Student: The target is a peptide ABC transporter substrate-binding protein from Pseudomonadota: MRDIRESDWKVLRRLHPLALDRYCERTLGECVQIATGGAESAHARYLALYRLVQARDKTLGMAFDNPRRSTAIMTLISLARLDLLTASELDALSDETREAILRALEPLD

The starting nanobody, numbered sequentially along its chain, is: QLQLVESGGGLVQAGGSMRLSCAASRNFSFNRAGWHRQAPGKQRELVAKILLGSTSYADSVKGRFTISRDNTKNTVYLQMNSLKVEDTAVYYCAAYDGMYEQTYWGQGTQVTVSS

Predicted complex (target, then binder):
């Protein structure tokens, strides 16, 4: 894993709390949909909610663990894979780091 | 679950223009999205895609088609100009949802270009 440039590290430190809030907002939206969902019994909705929160918390721990300079590029890749970063935010990174992130994302086709 | 609904298709004369829309069922940014098409008797082919601010196009449509998005409307668009009879196909919207790590597809919208 390449060492991160200090400028890219500073960008990650700024983006990290924004991405965390976006992840939590999406998760809360999913929770509302389950809790108020149509035909399912209350017990089924309770279990679905419990399972969703557990799964999302596992992902949160893995993707948002306290970032270090040595793992920062992998953290950025994880956030991008979860659709938590915008194109304009990626533009604040060096070209080298941005291209590494884009290469690591799976192609749509 | 993410649902994608295409609209805007129909009949148009060669040389004309048409804009397709693909709306998501929830707040969704279309960071990794694309349009595919399938003409009768042919395999589905990628026409245009967005990957985090970069766009790319099939050679057959470069300069004529433009993919764009409006995140405030949870919609991705395909602007099709200078349409040709060979553009006749069912057009499908596809988007990758990172929360479920899956690609979702719309049901398609027919575009017919008459000479």
């Amino acid at each position: 894993m390449r060492d991160i440039r200090e400028s890219d590290w500073k960008v990650l430190r700024r983006l990290h709390p924004l991405a965390l809030d976006r992840y939590c907002e999406r998760t809360l939206g999913e929770c509302v949909q389950i809790a108020t969902g149509g035909a399912e019994s209350a017990h089924a909705r309770y279990l679905a909610l419990y399972r969703l929160v557990q799964a999302r918390d596992k992902t949160l721990g893995m993707a948002f663990d306290n970032p270090r300079r040595s793992t920062a590029i992998m953290t950025l890749i994880s956030l991008a894979r979860l659709d938590l970063l915008t194109a304009s935010e990626l533009d604040a990174l060096s070209d080298e780091t941005r291209e590494a992130i884009l290469r690591a994302l799976e192609p749509l086709d | 679950q993410l649902q994608l609904v295409e609209s805007g298709g129909g009949l148009v004369q060669a040389g004309g223009s048409m804009r397709l829309s693909c709306a998501a069922s929830r707040n969704f940014s279309f960071n990794r999205a694309g349009w595919h098409r399938q003409a009768p008797g042919k395999q589905r082919e990628l026409v245009a895609k967005i990957l985090l601010g970069s766009t790319s196009y099939a050679d057959s449509v470069k300069g004529r088609f433009t993919i764009s998005r409006d995140n405030t409307k949870n919609t991705v668009y395909l602007q099709m100009n200078s349409l040709k009879v060979e553009d006749t196909a069912v057009y499908y919207c596809a988007a990758y949802d990172g929360m479920y790590e899956q690609t979702y597809w719309g049901q398609g919208t027919q575009v017919t270009v008459s000479s």

Tutor: All structures and outcomes here are computed predictions, and none is measured in a laboratory.

Student: What does Gly98Thr do in the binder's CDR3 loop?

Tutor: The starting design has no reliable placement on the target, so Gly98 has no assignable contacts. With threonine, the modelled interface deteriorates. The placement remains uncertain, so contacts cannot explain why. The start stays as the reference, the best design so far, on which each trial builds.

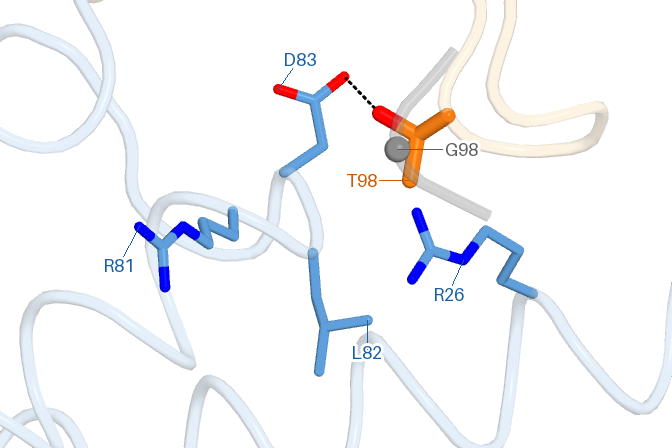
Gly98Thr, with the old residue in gray, the new in orange, and target Arg26, Arg81, Leu82 and Asp83 in blue. Here and below, any dashes link polar atoms that lie close in one sampled model; the text follows the consensus of the predictions, so the two can differ.

Student: What about Ser29Pro in CDR1?

Tutor: Ser29 likewise has no dependable contacts. The modelled interface improves, and this becomes the reference. The binder now settles into a defined position, with Pro29 against target Arg26. Proline restricts the backbone, so it may hold the loop in a suitable shape.

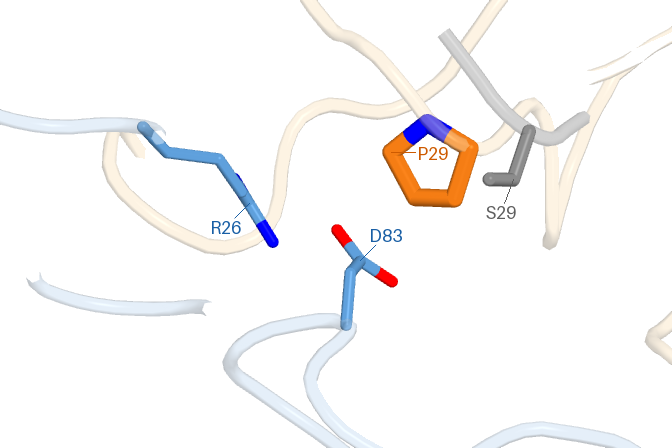
Ser29Pro, with target Arg26 and Asp83.

Student: With Pro29 in place, how does Gly98Lys fare?

Tutor: In the reference, the backbone of Gly98 hydrogen-bonds to target Asp83. Lysine makes the modelled interface deteriorate sharply, and the binder loses its defined position. A positive charge might seem suited to aspartate, but glycine's small size or backbone freedom probably matters more.

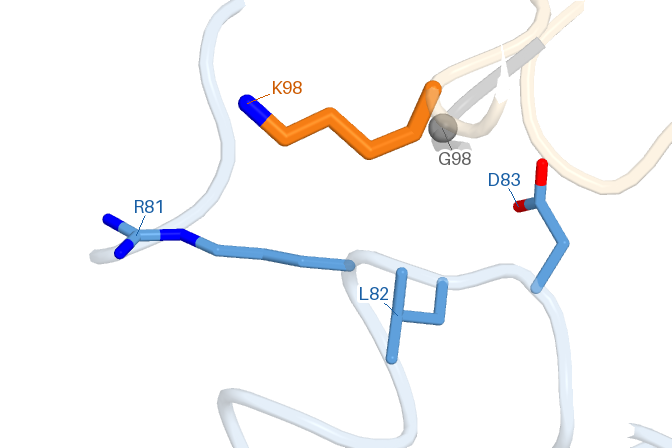
Gly98Lys, with target Arg81, Leu82 and Asp83.

Student: And Tyr96His, also in CDR3?

Tutor: Tyr96 only grazes target Asp83 and Leu108. The modelled interface deteriorates. Histidine brushes Asp83 alone, and although binder Leu51 gains contact with target Leu102, binder Arg26 stops packing against target Glu30. The larger ring may help position the binder despite its light contacts.

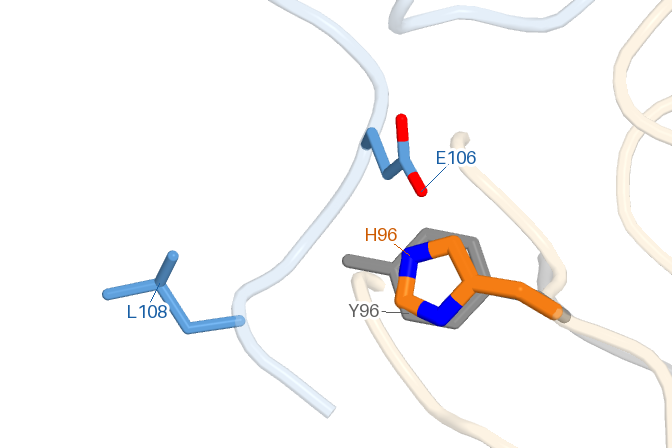
Tyr96His, with target Glu106 and Leu108.

Student: What happens with Gly98Tyr?

Tutor: This again replaces the glycine whose backbone bonds to target Asp83. A large deterioration of the modelled interface follows, with no trustworthy placement. As with threonine and lysine, the loop may be unable to accommodate a side chain here.

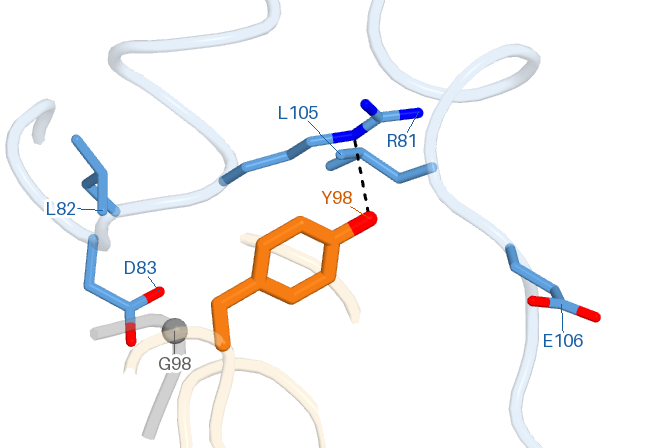
Gly98Tyr, with target Arg81, Leu82, Asp83, Leu105 and Glu106.

Student: How about Arg32Tyr in CDR1?

Tutor: Arg32 forms a salt bridge with target Asp83 and a hydrogen bond to the backbone of target Arg81. The modelled interface is essentially unchanged, so the reference keeps arginine. Tyrosine bonds to the backbone of target Ala80 and rests against Asp83 and Leu105.

Elsewhere, binder Asn31 trades its hydrogen bond to the target's Leu85 backbone for one to Asp83. Binder Tyr96 bonds to the target's Arg81 backbone and binder Glu101 meets target Leu82, while binder Arg26 loses its packing against target Glu30 and Gln33. These gains and losses seem to cancel.

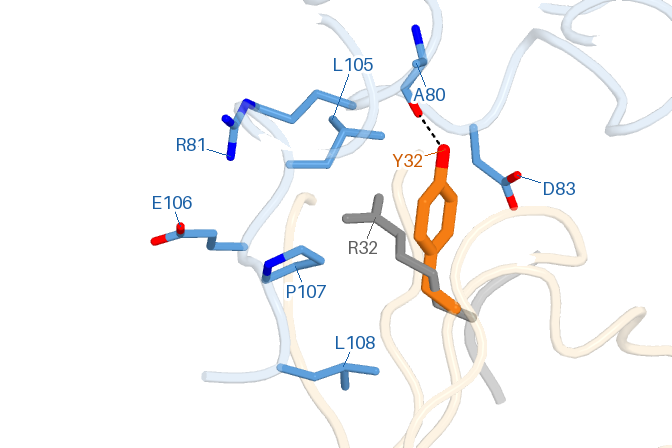
Arg32Tyr, with target residues including Ala80, Arg81, Asp83 and Leu105.

Student: What does Arg32Asp do at that position?

Tutor: Starting from the same arginine contacts with target Arg81 and Asp83, the modelled interface deteriorates severely. No reliable arrangement emerges. A negative side chain replaces the positive partner of Asp83, so repulsion is a likely cause.

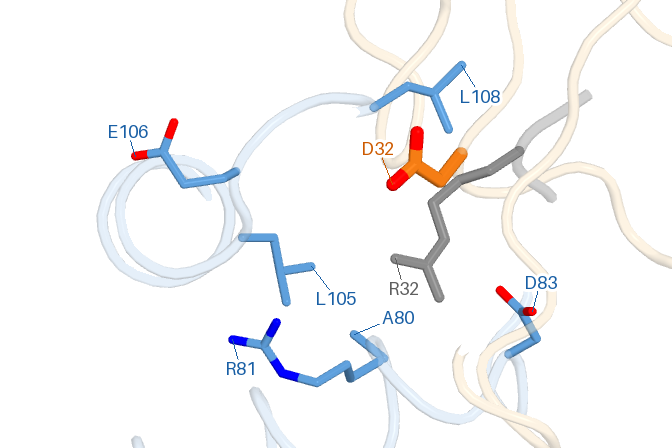
Arg32Asp, with target residues including Ala80, Arg81, Asp83 and Glu106.

Student: And Pro29Lys?

Tutor: Pro29 lies against target Arg26. With lysine, the modelled interface deteriorates and the placement becomes uncertain. Lysine could repel that arginine, but serine also leaves the placement unresolved, which suggests that proline's rigidity matters.

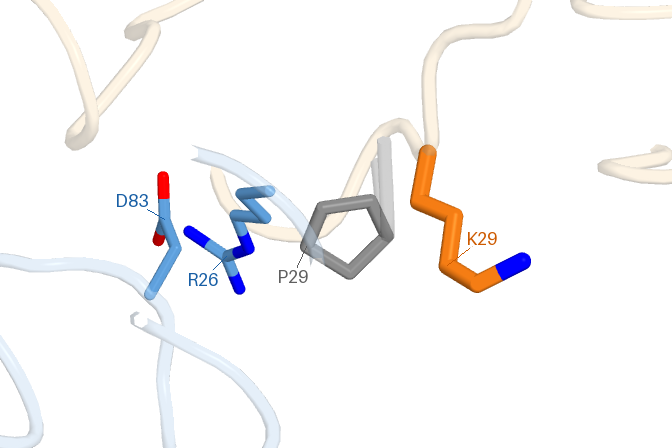
Pro29Lys, with target Arg26 and Asp83.

Student: What comes of Arg26Trp in the binder's CDR1?

Tutor: Binder Arg26 packs against target Glu30 and Gln33 and forms a salt bridge with Glu30. The substitution improves the modelled interface and joins Pro29 in the reference. Tryptophan covers both residues plus the target's own Arg26, and binder Leu52 gains contact with target Leu102. A broad ring lying along this helix apparently outweighs the lost salt bridge.

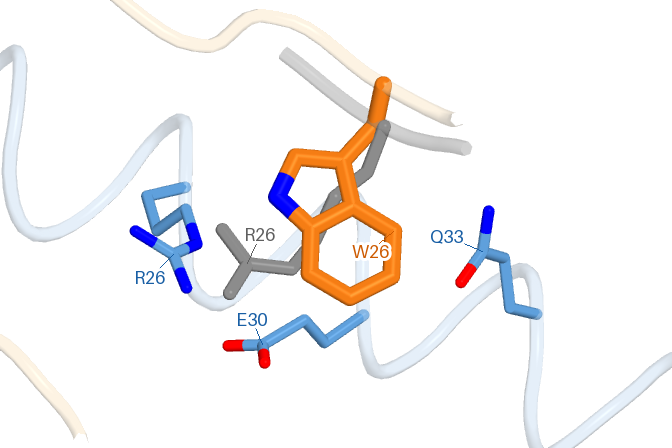
Binder Arg26Trp, with target Arg26, Glu30 and Gln33.

Student: How does this reference respond to Arg32Glu?

Tutor: Arg32 still engages target Asp83 and the Arg81 backbone. The modelled interface deteriorates greatly, leaving no dependable placement. Both acidic replacements fare badly while neutral tyrosine is tolerated, which points to charge repulsion more than a strict need for arginine.

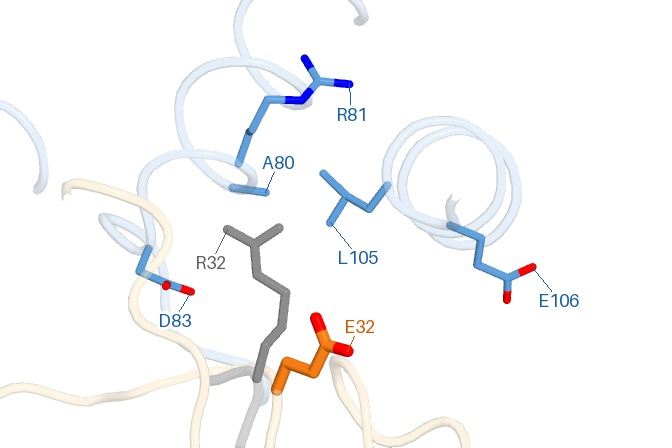
Arg32Glu, with target Ala80, Arg81, Asp83, Leu105 and Glu106.

Student: What about Gly98Lys now that Trp26 is present?

Tutor: Gly98 retains its backbone bond to target Asp83 in this reference. Once more the modelled interface deteriorates sharply, and the binder's position is unresolved. The added packing in CDR1 does not appear to relax the need for glycine.

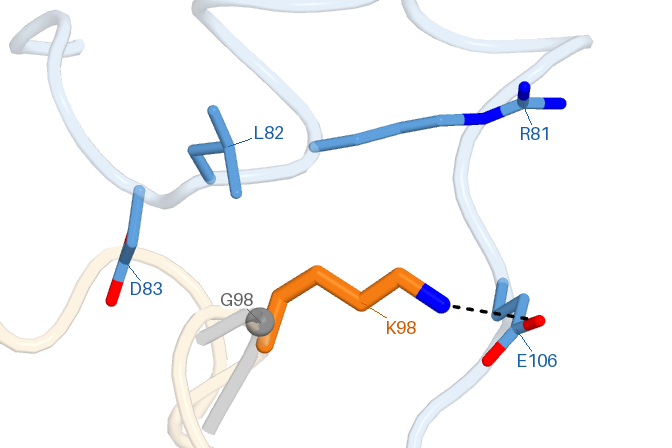
Gly98Lys, with target Arg81, Leu82, Asp83 and Glu106.

Student: What does the neighboring substitution Asp97Asn do?

Tutor: Asp97 forms a salt bridge with target Arg26 but also sits near the like charge of target Asp83. The modelled interface suffers a large deterioration, and no contacts can be assigned with confidence. Removing the charge should ease repulsion, but the salt bridge is probably worth more.

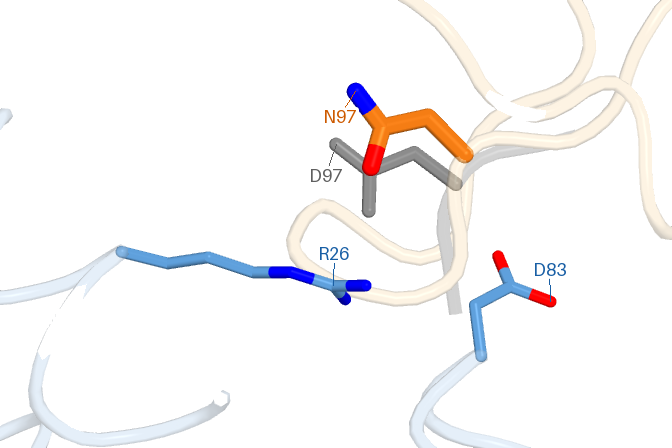
Asp97Asn, with target Arg26 and Asp83.

Student: And Asp97Gln?

Tutor: This replaces the same aspartate beside target Arg26 and Asp83. The modelled interface deteriorates, though less than with asparagine. Glutamine hydrogen-bonds to target Arg26, so its extra reach may partly make up for the missing charge. Meanwhile, binder Tyr100 exchanges its hydrogen bonds to target Glu30 and Arg56 for simple packing, and binder Trp26 loses its packing against target Gln33.

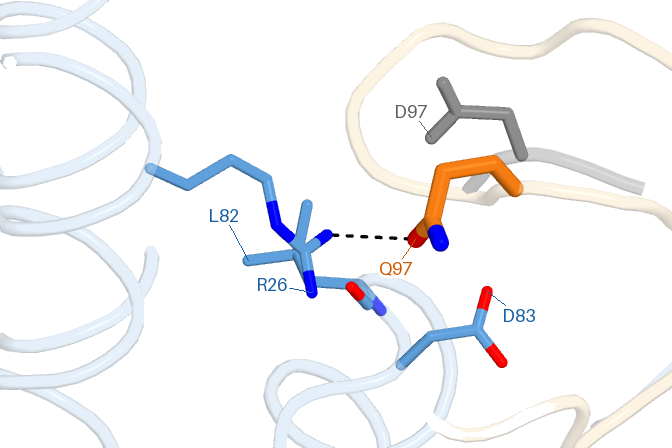
Asp97Gln, with target Arg26, Leu82 and Asp83.

Student: How does Ala95Leu in CDR3 turn out?

Tutor: Ala95 makes only glancing contact with target Leu108. In this trial the modelled interface deteriorates. Leucine finds no consistent partner, and binder Trp26 loses its packing against target Arg26, although binder Tyr100 gains some against target Glu30. The added bulk may shift the loops without filling any space on the target.

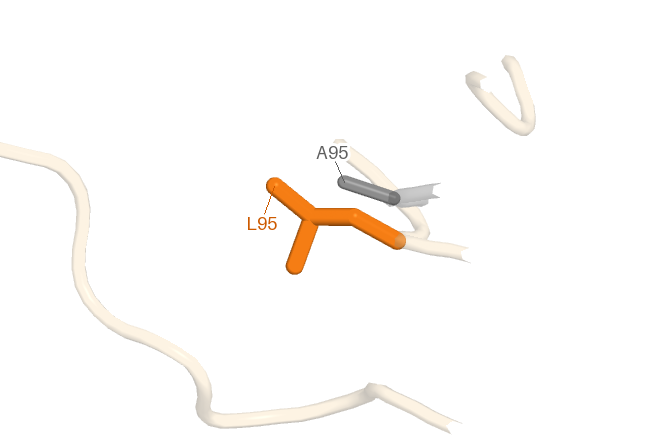
Ala95Leu, with no target residue near enough to be drawn.

Student: What happens with Tyr100Gln, further along CDR3?

Tutor: Tyr100 hydrogen-bonds to target Glu30 and Arg56, both in helices. Glutamine causes the modelled interface to deteriorate. It keeps only the bond to Glu30, probably because it lacks the reach and rigidity to bridge the pair.

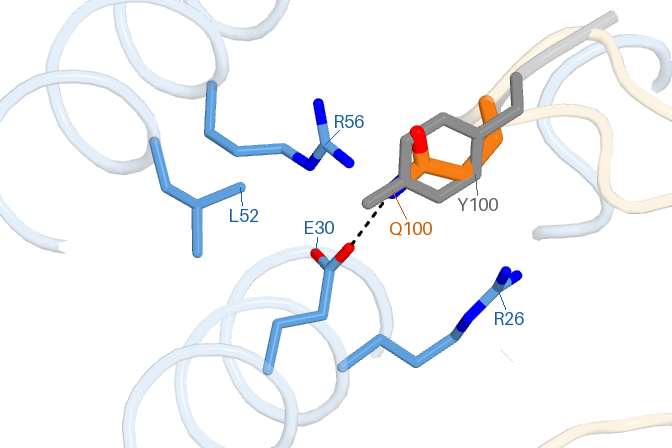
Tyr100Gln, with target Arg26, Glu30, Leu52 and Arg56.

Student: And Gly53Ser in CDR2?

Tutor: Gly53 just brushes target Ala87. The modelled interface improves greatly, making this the reference. Serine hydrogen-bonds to target Asp91, while binder Phe28 gains packing against target Asp83, and binder Pro29 against target Asp83 and Thr86. A small hydroxyl group suits a carboxylate, and this extra anchor may also help seat CDR1.

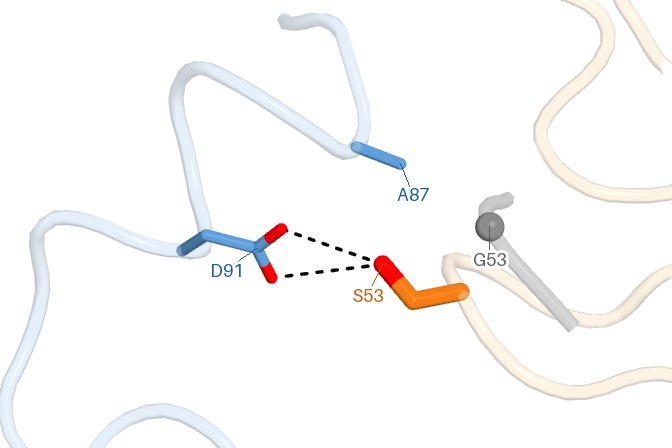
Gly53Ser, with target Ala87 and Asp91.

Student: Which design is best overall?

Tutor: Ser29Pro + Arg26Trp + Gly53Ser, whose interface is confidently predicted and greatly improved over the start: QLQLVESGGGLVQAGGSMRLSCAASWNFPFNRAGWHRQAPGKQRELVAKILLSSTSYADSVKGRFTISRDNTKNTVYLQMNSLKVEDTAVYYCAAYDGMYEQTYWGQGTQVTVSS

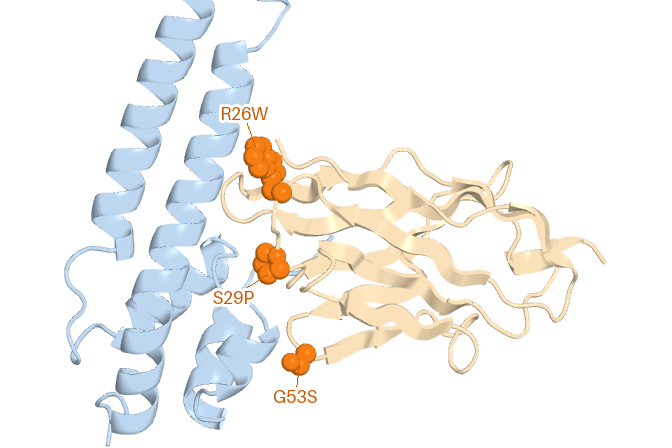
The whole final complex, with the target in pale blue, the binder in pale orange, and side chains that differ from the start as orange spheres.

Student: What does this target want from a binder?

Tutor: The predictions favor a binder that surrounds the target's Asp83 loop. Binder Arg32 supplies a salt bridge, Gly98 a backbone hydrogen bond, and Phe28 and the rigid Pro29 close packing. Tyrosine serves about equally well at position 32.

Along the target's helices, they favor a broad aromatic ring at binder position 26, a negative charge at 97 facing target Arg26, a tyrosine at 100 bridging target Glu30 and Arg56, and a small hydrogen-bond donor at 53 for target Asp91. Binder Leu51 and Leu52 also cover a hydrophobic patch around target Leu102, and binder Asn31 bonds to the target's backbone, though no trial varies these.

They disfavor replacing the binder's Gly98 or Pro29, placing an acid at 32, neutralizing Asp97, enlarging Ala95 to leucine, and exchanging Tyr96 or Tyr100 for smaller polar residues.